Side-chain replacements in a minibinder against Pedobacter thioredoxin

The target is thioredoxin from Pedobacter, with the sequence: MLNTAAREKLFESPEMKAQYAIEYPGYAPDPEAVEKLKSLLQHIKVMIVLGTWCGDCRRQVPRLYKILDQAGFLAEQITLIFVDESKKAANGLTDHLNIDKVPTFIFTENEQEIGRITESPLVTLESDIIEILTK

The starting minibinder has the sequence: NEKEREIAKLLGKLAASADMIVQLIQLAEKYKAEGAPEEDVQAAEAGHIQDIKEFGSVLKRLIEVLNQ

Modelled complex:
Amino acid sequence: MLNTAAREKLFESPEMKAQYAIEYPGYAPDPEAVEKLKSLLQHIKVMIVLGTWCGDCRRQVPRLYKILDQAGFLAEQITLIFVDESKKAANGLTDHLNIDKVPTFIFTENEQEIGRITESPLVTLESDIIEILTK
Amino acid sequence: NEKEREIAKLLGKLAASADMIVQLIQLAEKYKAEGAPEEDVQAAEAGHIQDIKEFGSVLKRLIEVLNQ
């Protein structure tokens, strides 16, 4: 299980743990969007860059996990990276990614970035993801 | 214009932050009433304290934008 420990790391932050308990059960992704994502996400990897010190991350990351879980996304398709308030990961993992705001959700296909969502979606997370995946 | 878009964005962030504060206060009260473990109560309390700090930070930024 490639990222089980990474997802559980969210709950080392009391602030994230508490907001997650509200956001994950409370968010209802659009069922038609989720159905489309089941096939669109098959060859996609997502990198989640976040800081638990940021309210936008505490709202959006649980909602993203709700969507990905419902669409059948596998744990090995997810990379979770924590950054400090300067937007830097502890070991330079995000230095080449041009992270200027959190959260940042980066979608890749065939090891190439095809789009990203920064801070919050334009419409909804699930509709913004579909837009990225269908160009 | 760009200034108006920034003000609208900051107002949206204030509304979201206020909502999160209320949600976490209510969650802490629910956990206490249910006899939940103390760490769950403390997590909800830490959460709304952090959201109060973030509300203040966003408000400060809004005031700065309005004074430009």

All structures and outcomes described here are computed, and none rests on a binding measurement.

The first mutant, Ala46Ile, has a favorable predicted effect on binding. Ala46, on the binder's second helix, only grazes target Pro14 and Glu15, whereas isoleucine reaches far enough to rest against Pro14. The proline ring offers a small nonpolar surface, and covering it with a larger hydrocarbon side chain probably accounts for the gain. This mutant becomes the current lead.

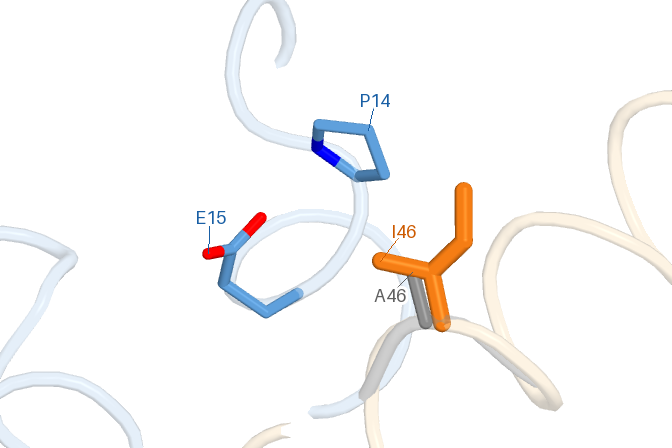
Binder Ala46Ile beside target Pro14 and Glu15, with the old side chain in gray, the new one in orange and target residues in blue. The close-ups each come from a single predicted structure, whose polar contacts are dashed; only those that persist from model to model count as bonds in the text.

Carrying Ala43Phe + Ala44Ile + Gln50Tyr, the modelled complex appears far less stable than that of the current lead. In the lead, these second-helix residues face one stretch of the target: Ala43 sits against target Pro14, Ala44 brushes target Ala18, and Gln50 lies on target Glu15. The mutant cannot be placed reliably on the target, so its contacts are unknown. Added bulk may keep closely fitting surfaces apart, but no single replacement can be blamed. None is kept.

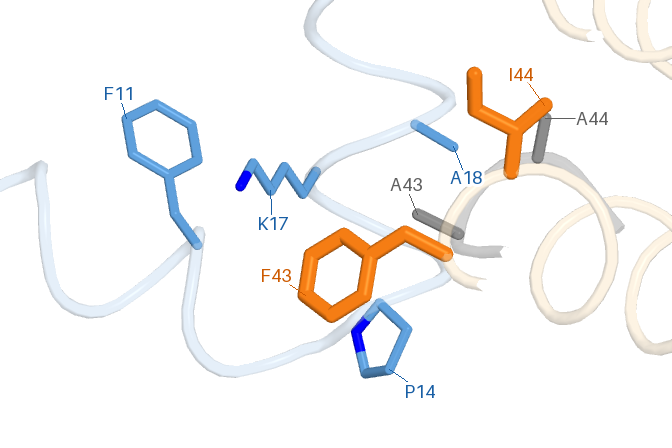
Binder Ala43Phe + Ala44Ile with target Phe11, Pro14, Lys17 and Ala18.

Relative to the current lead, Gln50Ala leaves the predicted association with the target essentially unaltered. The glutamine lies against target Glu15, while the shorter alanine only skims target Glu15 and Arg58. On the first helix, binder Met20 shifts from target Gly55 and Arg59 to target Ile22 and Glu23, and binder Gln23 loses its hydrogen bond to target Gln19. Either Gln50 contributes little or these changes offset one another. The lead is unchanged.

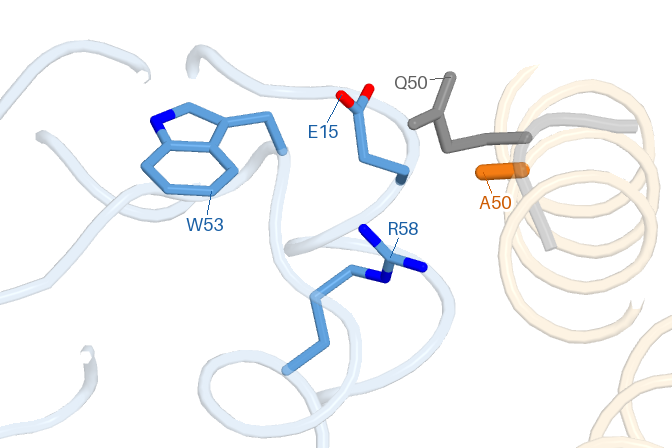
Binder Gln50Ala with target Glu15, Trp53 and Arg58.

For Asp19Gly, the predicted effect on binding is unfavorable. Neither residue at this first-helix position holds a lasting contact with the target. Binder Met20 and Gln23 rearrange just as they do in the neutral Gln50Ala mutant, so the contacts do not explain the loss. Glycine makes the backbone more flexible and may destabilize the helix next to Met20. The binder keeps Asp19.

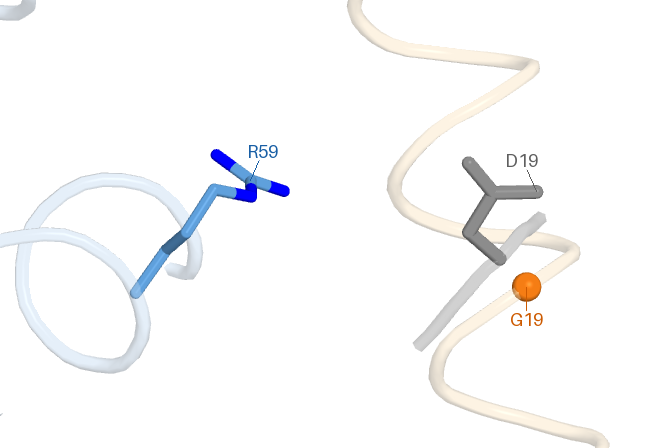
Binder Asp19Gly with target Arg59.

With Gln50Ala + Glu54Tyr, the computed complex appears more stable than that of the current lead. Binder Glu54, on the second helix, touches target Cys54, hydrogen-bonds to the backbone of target Gly55 and forms a salt bridge with target Arg58. Tyrosine instead lies across target Gly55 and Asp56 and hydrogen-bonds to the aspartate. Binder Ala50 stays against target Glu15, and the changes at binder Met20 and Gln23 recur.

Because Gln50Ala alone is neutral, the gain most likely comes from binder position 54. It may reflect the new contacts, the removal of a negative charge near target Asp56, or both. The two replacements join Ile46 in the current lead.

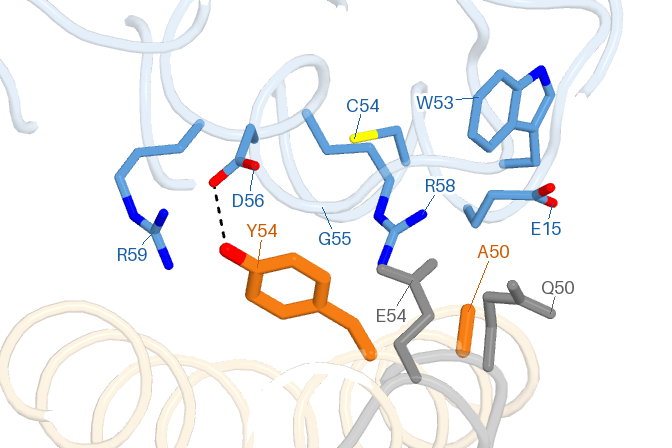
Binder Gln50Ala + Glu54Tyr with target Glu15, Cys54, Gly55, Asp56 and Arg58.

Compared with the current lead, Ser17Met greatly weakens the predicted association. The small first-helix serine makes only glancing contact with target Arg59, whereas methionine extends onto target Gly55. Binder Met20 leaves target Ile22 and Glu23 for target Arg59, while binder Leu24 picks up target Gln19 and binder Tyr54 picks up target Cys54. A long side chain may crowd this part of the interface, at a cost the added contacts do not repay. Ser17 stays.

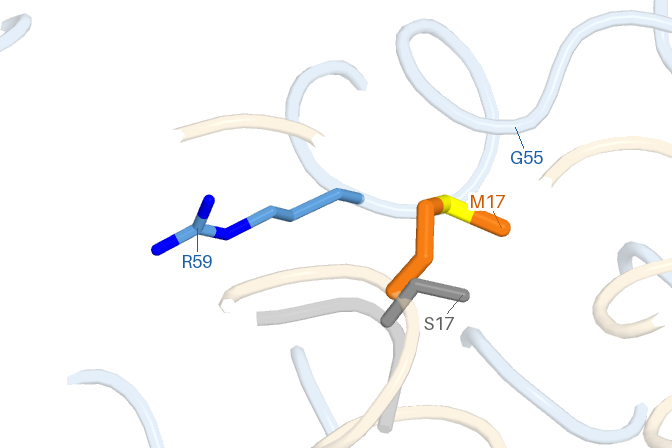
Binder Ser17Met with target Gly55 and Arg59.

The computed effect of Gln23Leu + Leu24Phe + Tyr54Ala on binding is strongly unfavorable. In the lead, first-helix residues Gln23 and Leu24 meet target Ile22, Leu24 also covers target Ala18, and Tyr54 engages target Gly55 and Asp56. No dependable bound arrangement emerges for the mutant. Reshaping the contact around Ile22 while uncovering Gly55 plausibly disturbs both regions at once, though the contributions cannot be separated. The lead stands.

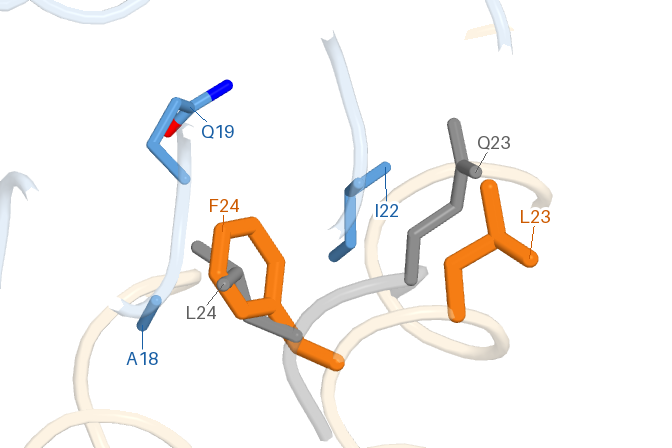
Binder Gln23Leu + Leu24Phe with target Ala18, Gln19 and Ile22.

Carrying Ala16Gln + Asp51Asn, the modelled complex appears about as stable as that of the current lead. On the first helix, Ala16 scarcely reaches target Arg59, while glutamine lies along it and hydrogen-bonds to target Arg59 and Arg63. On the second, Asp51Asn trades a salt bridge with target Arg58 for a hydrogen bond to target Gln19. Binder Tyr54 also gains a hydrogen bond to target Arg59. The new polar contacts may simply balance the lost charge pair. Neither replacement is carried forward.

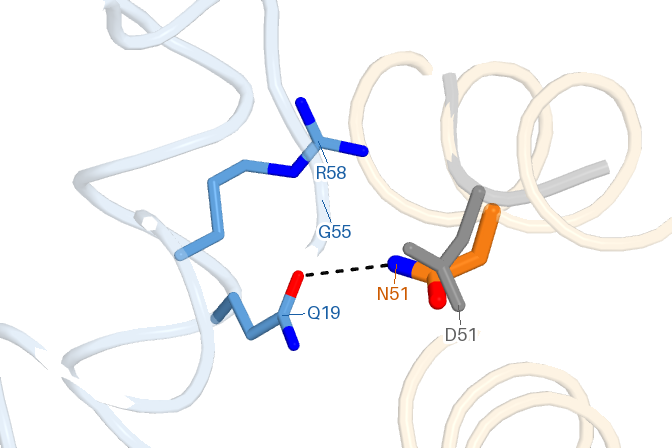
Binder Asp51Asn with target Gln19, Gly55 and Arg58.

Relative to the current lead, Leu11Gln does not appreciably alter the predicted association. This first-helix position has no persistent contact with the target as either leucine or glutamine, which fits its indifference to a change from nonpolar to polar. The lead remains as it is.

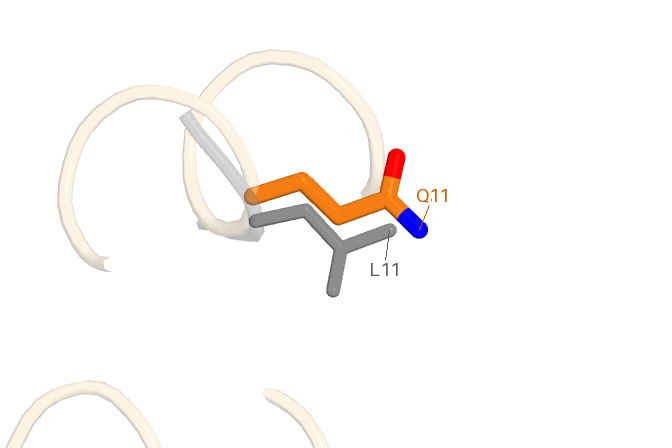
Binder Leu11Gln, with no target residue near enough to be drawn.

For Leu11Gln + Asp51Glu + Phe55Tyr, the predicted effect on binding is favorable. Binder Asp51 pairs with target Arg58, and glutamate, longer by one methylene group, forms salt bridges with both Arg58 and Arg59 of the target. Binder Ala50 no longer rests on target Glu15. Binder position 11 and second-helix position 55 hold no lasting target contact before or after.

The longer reach of the acid is the likeliest explanation, since Leu11Gln alone is neutral, but an indirect contribution from Phe55Tyr cannot be excluded. All three replacements pass into the current lead.

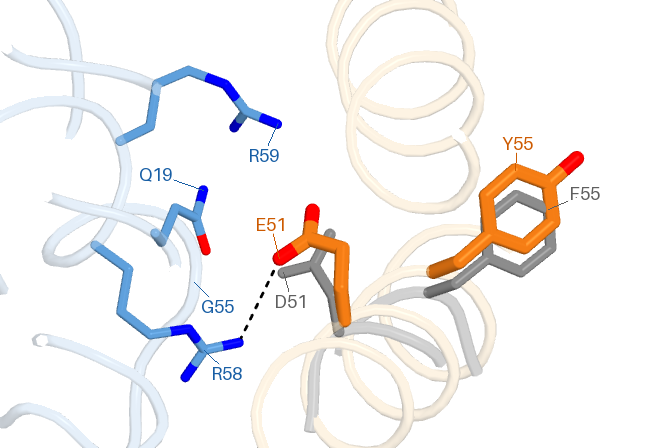
Binder Asp51Glu + Phe55Tyr with target Gln19, Gly55, Arg58 and Arg59.

With Met20Tyr + Tyr54His, the computed complex appears much less stable than that of the current lead. Binder Met20 nestles against target Gln19, Ile22 and Glu23. Tyrosine there gives up Ile22, adds target Arg59 and hydrogen-bonds to target Glu23 and Arg63. Binder His54 stays on target Gly55 and bonds to its backbone but loses target Asp56, while binder Ala50 regains target Glu15. New hydrogen bonds may be poor compensation for the fit of a flexible methionine against Ile22, although the histidine could also be responsible. Both replacements are dropped.

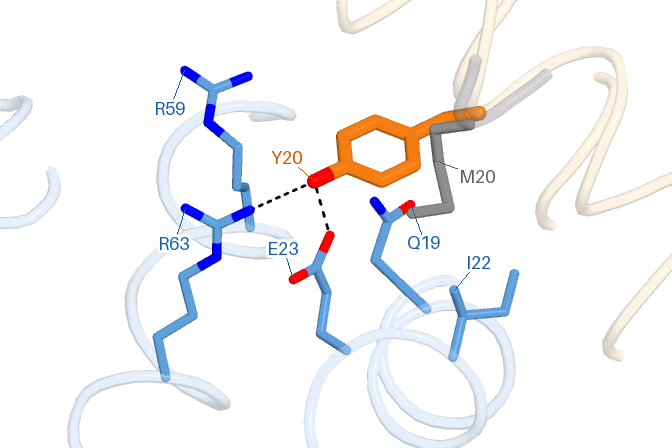
Binder Met20Tyr with target Gln19, Ile22, Glu23, Arg59 and Arg63.

Against the current lead, Lys13His + Leu24Gln + Asp40Gln sharply weakens the predicted association. First-helix Lys13 forms salt bridges with target Asp56 and Glu119, whereas histidine only brushes target Asp56, Arg59 and Ser120. Binder Gln24 retains the leucine's contact with target Ile22 but not with Ala18. On the second helix, Asp40Gln removes a salt bridge to target Lys17 and supplies nothing steady in its place. Lost charge pairs and a polar amide on a nonpolar patch could each contribute. The mutant is set aside.

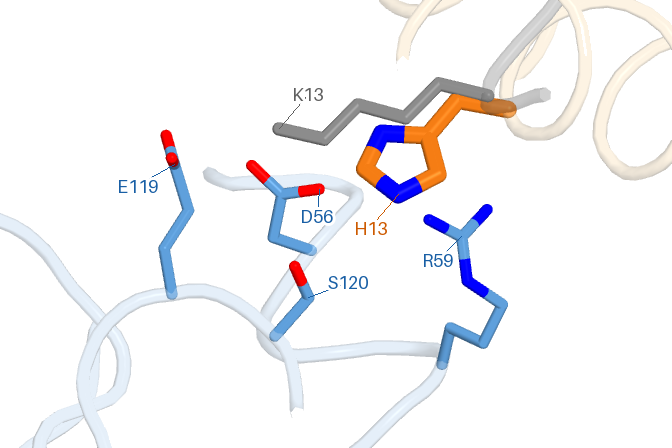
Binder Lys13His with target Asp56, Arg59, Glu119 and Ser120.

The expected effect of Lys13Asn + Ser17Glu on binding is unfavorable. Binder Asn13, short and uncharged, loses the lysine's links to target Asp56 and Glu119. Binder Glu17 turns a slight contact with target Arg59 into a salt bridge, and binder Glu51 gains a hydrogen bond to target Gln19, but the backbone hydrogen bond from binder Ala50 to target Arg58 disappears. The result is consistent with a need for positive charge at position 13, limited room at position 17, or both. The lead keeps Lys13 and Ser17.

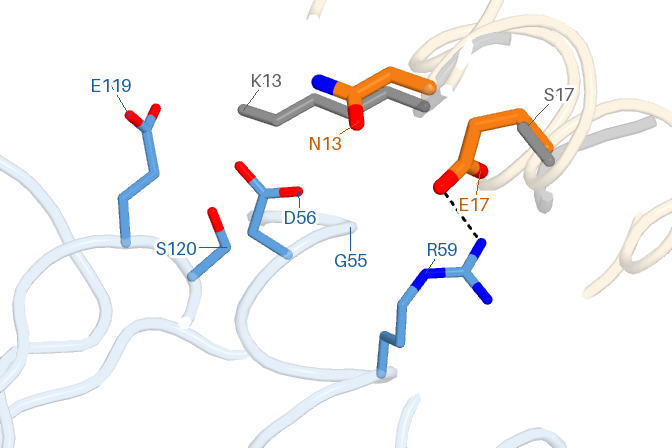
Binder Lys13Asn + Ser17Glu with target Gly55, Asp56, Arg59, Glu119 and Ser120.

Carrying Tyr54Asn, the modelled complex appears about as stable as that of the current lead. Asparagine still rests on target Gly55 but loses the tyrosine's contact and hydrogen bond with target Asp56. Neither that bond nor the aromatic ring seems essential, so the earlier gain here may owe more to covering Gly55 or removing the glutamate's charge. The lead keeps Tyr54.

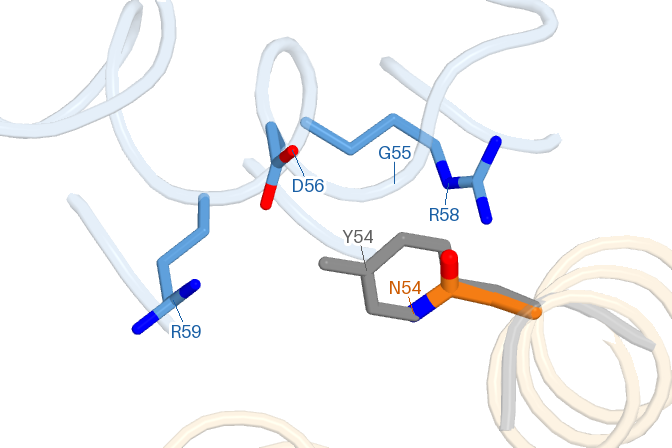
Binder Tyr54Asn with target Gly55, Asp56, Arg58 and Arg59.

Relative to the current lead, which now includes Glu51, Ser17Met weakens the predicted association. Here methionine, like serine, only grazes target Arg59, and binder Ala50 loses its backbone hydrogen bond to target Arg58. The penalty is smaller than on the earlier background, but its recurrence suggests that a long side chain here disturbs neighboring contacts. Ser17 is retained.

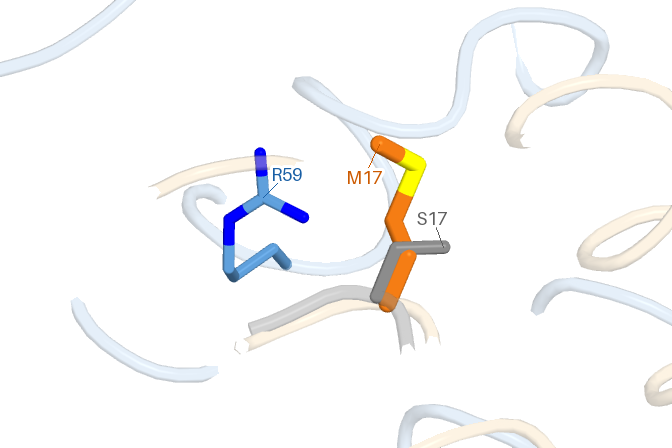
Binder Ser17Met with target Arg59.

For Lys9Ser, the predicted effect on binding is neutral. On the binder's first helix, Lys9 forms a salt bridge with target Glu119 but also lies near the like charge of target Lys101. Serine makes no lasting contact, so losing an attraction and a repulsion together may leave little net change. The lead keeps Lys9.

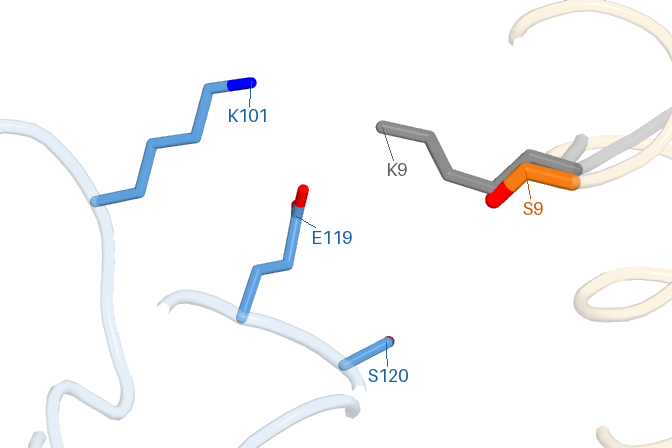
Binder Lys9Ser with target Lys101, Glu119 and Ser120.

The best design overall carries Leu11Gln + Ala46Ile + Gln50Ala + Asp51Glu + Glu54Tyr + Phe55Tyr. Its predicted binding is far better than that of the starting minibinder, and its interface is modelled with confidence. Its sequence is: NEKEREIAKLQGKLAASADMIVQLIQLAEKYKAEGAPEEDVQAAEIGHIAEIKYYGSVLKRLIEVLNQ

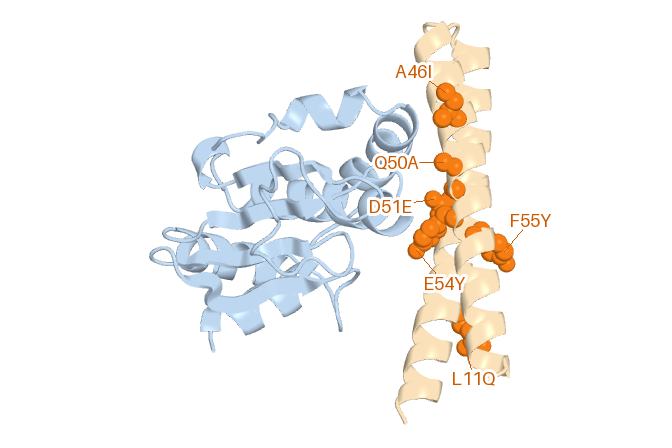
The whole final complex, with the target in pale blue, the binder in pale orange and the side chains that differ from the start as orange spheres.

The predictions favor a binder that combines close nonpolar contact with well-placed charges. Binder Met20, Gln23, Leu24 and Leu27 gather around target Ile22, while a small Ala43 and a larger aliphatic Ile46 cover target Pro14. The favored charges on the binder are a lysine at 13 for target Asp56 and Glu119, an aspartate at 40 for target Lys17, and a glutamate at 51 that reaches target Arg58 and Arg59, although none of these positions is varied alone. Binder position 54 suits an uncharged side chain that rests on target Gly55, with tyrosine and asparagine doing about equally well.

Binder positions 9, 11 and 50 tolerate serine, glutamine and alanine, respectively. The predictions disfavor long side chains at binder position 17 and glycine at 19. On the weaker evidence of combined replacements, they also argue against added bulk at binder positions 43 and 44, aromatic rings at 20 and 24, a polar residue at 24, and loss of the positive charge at 13.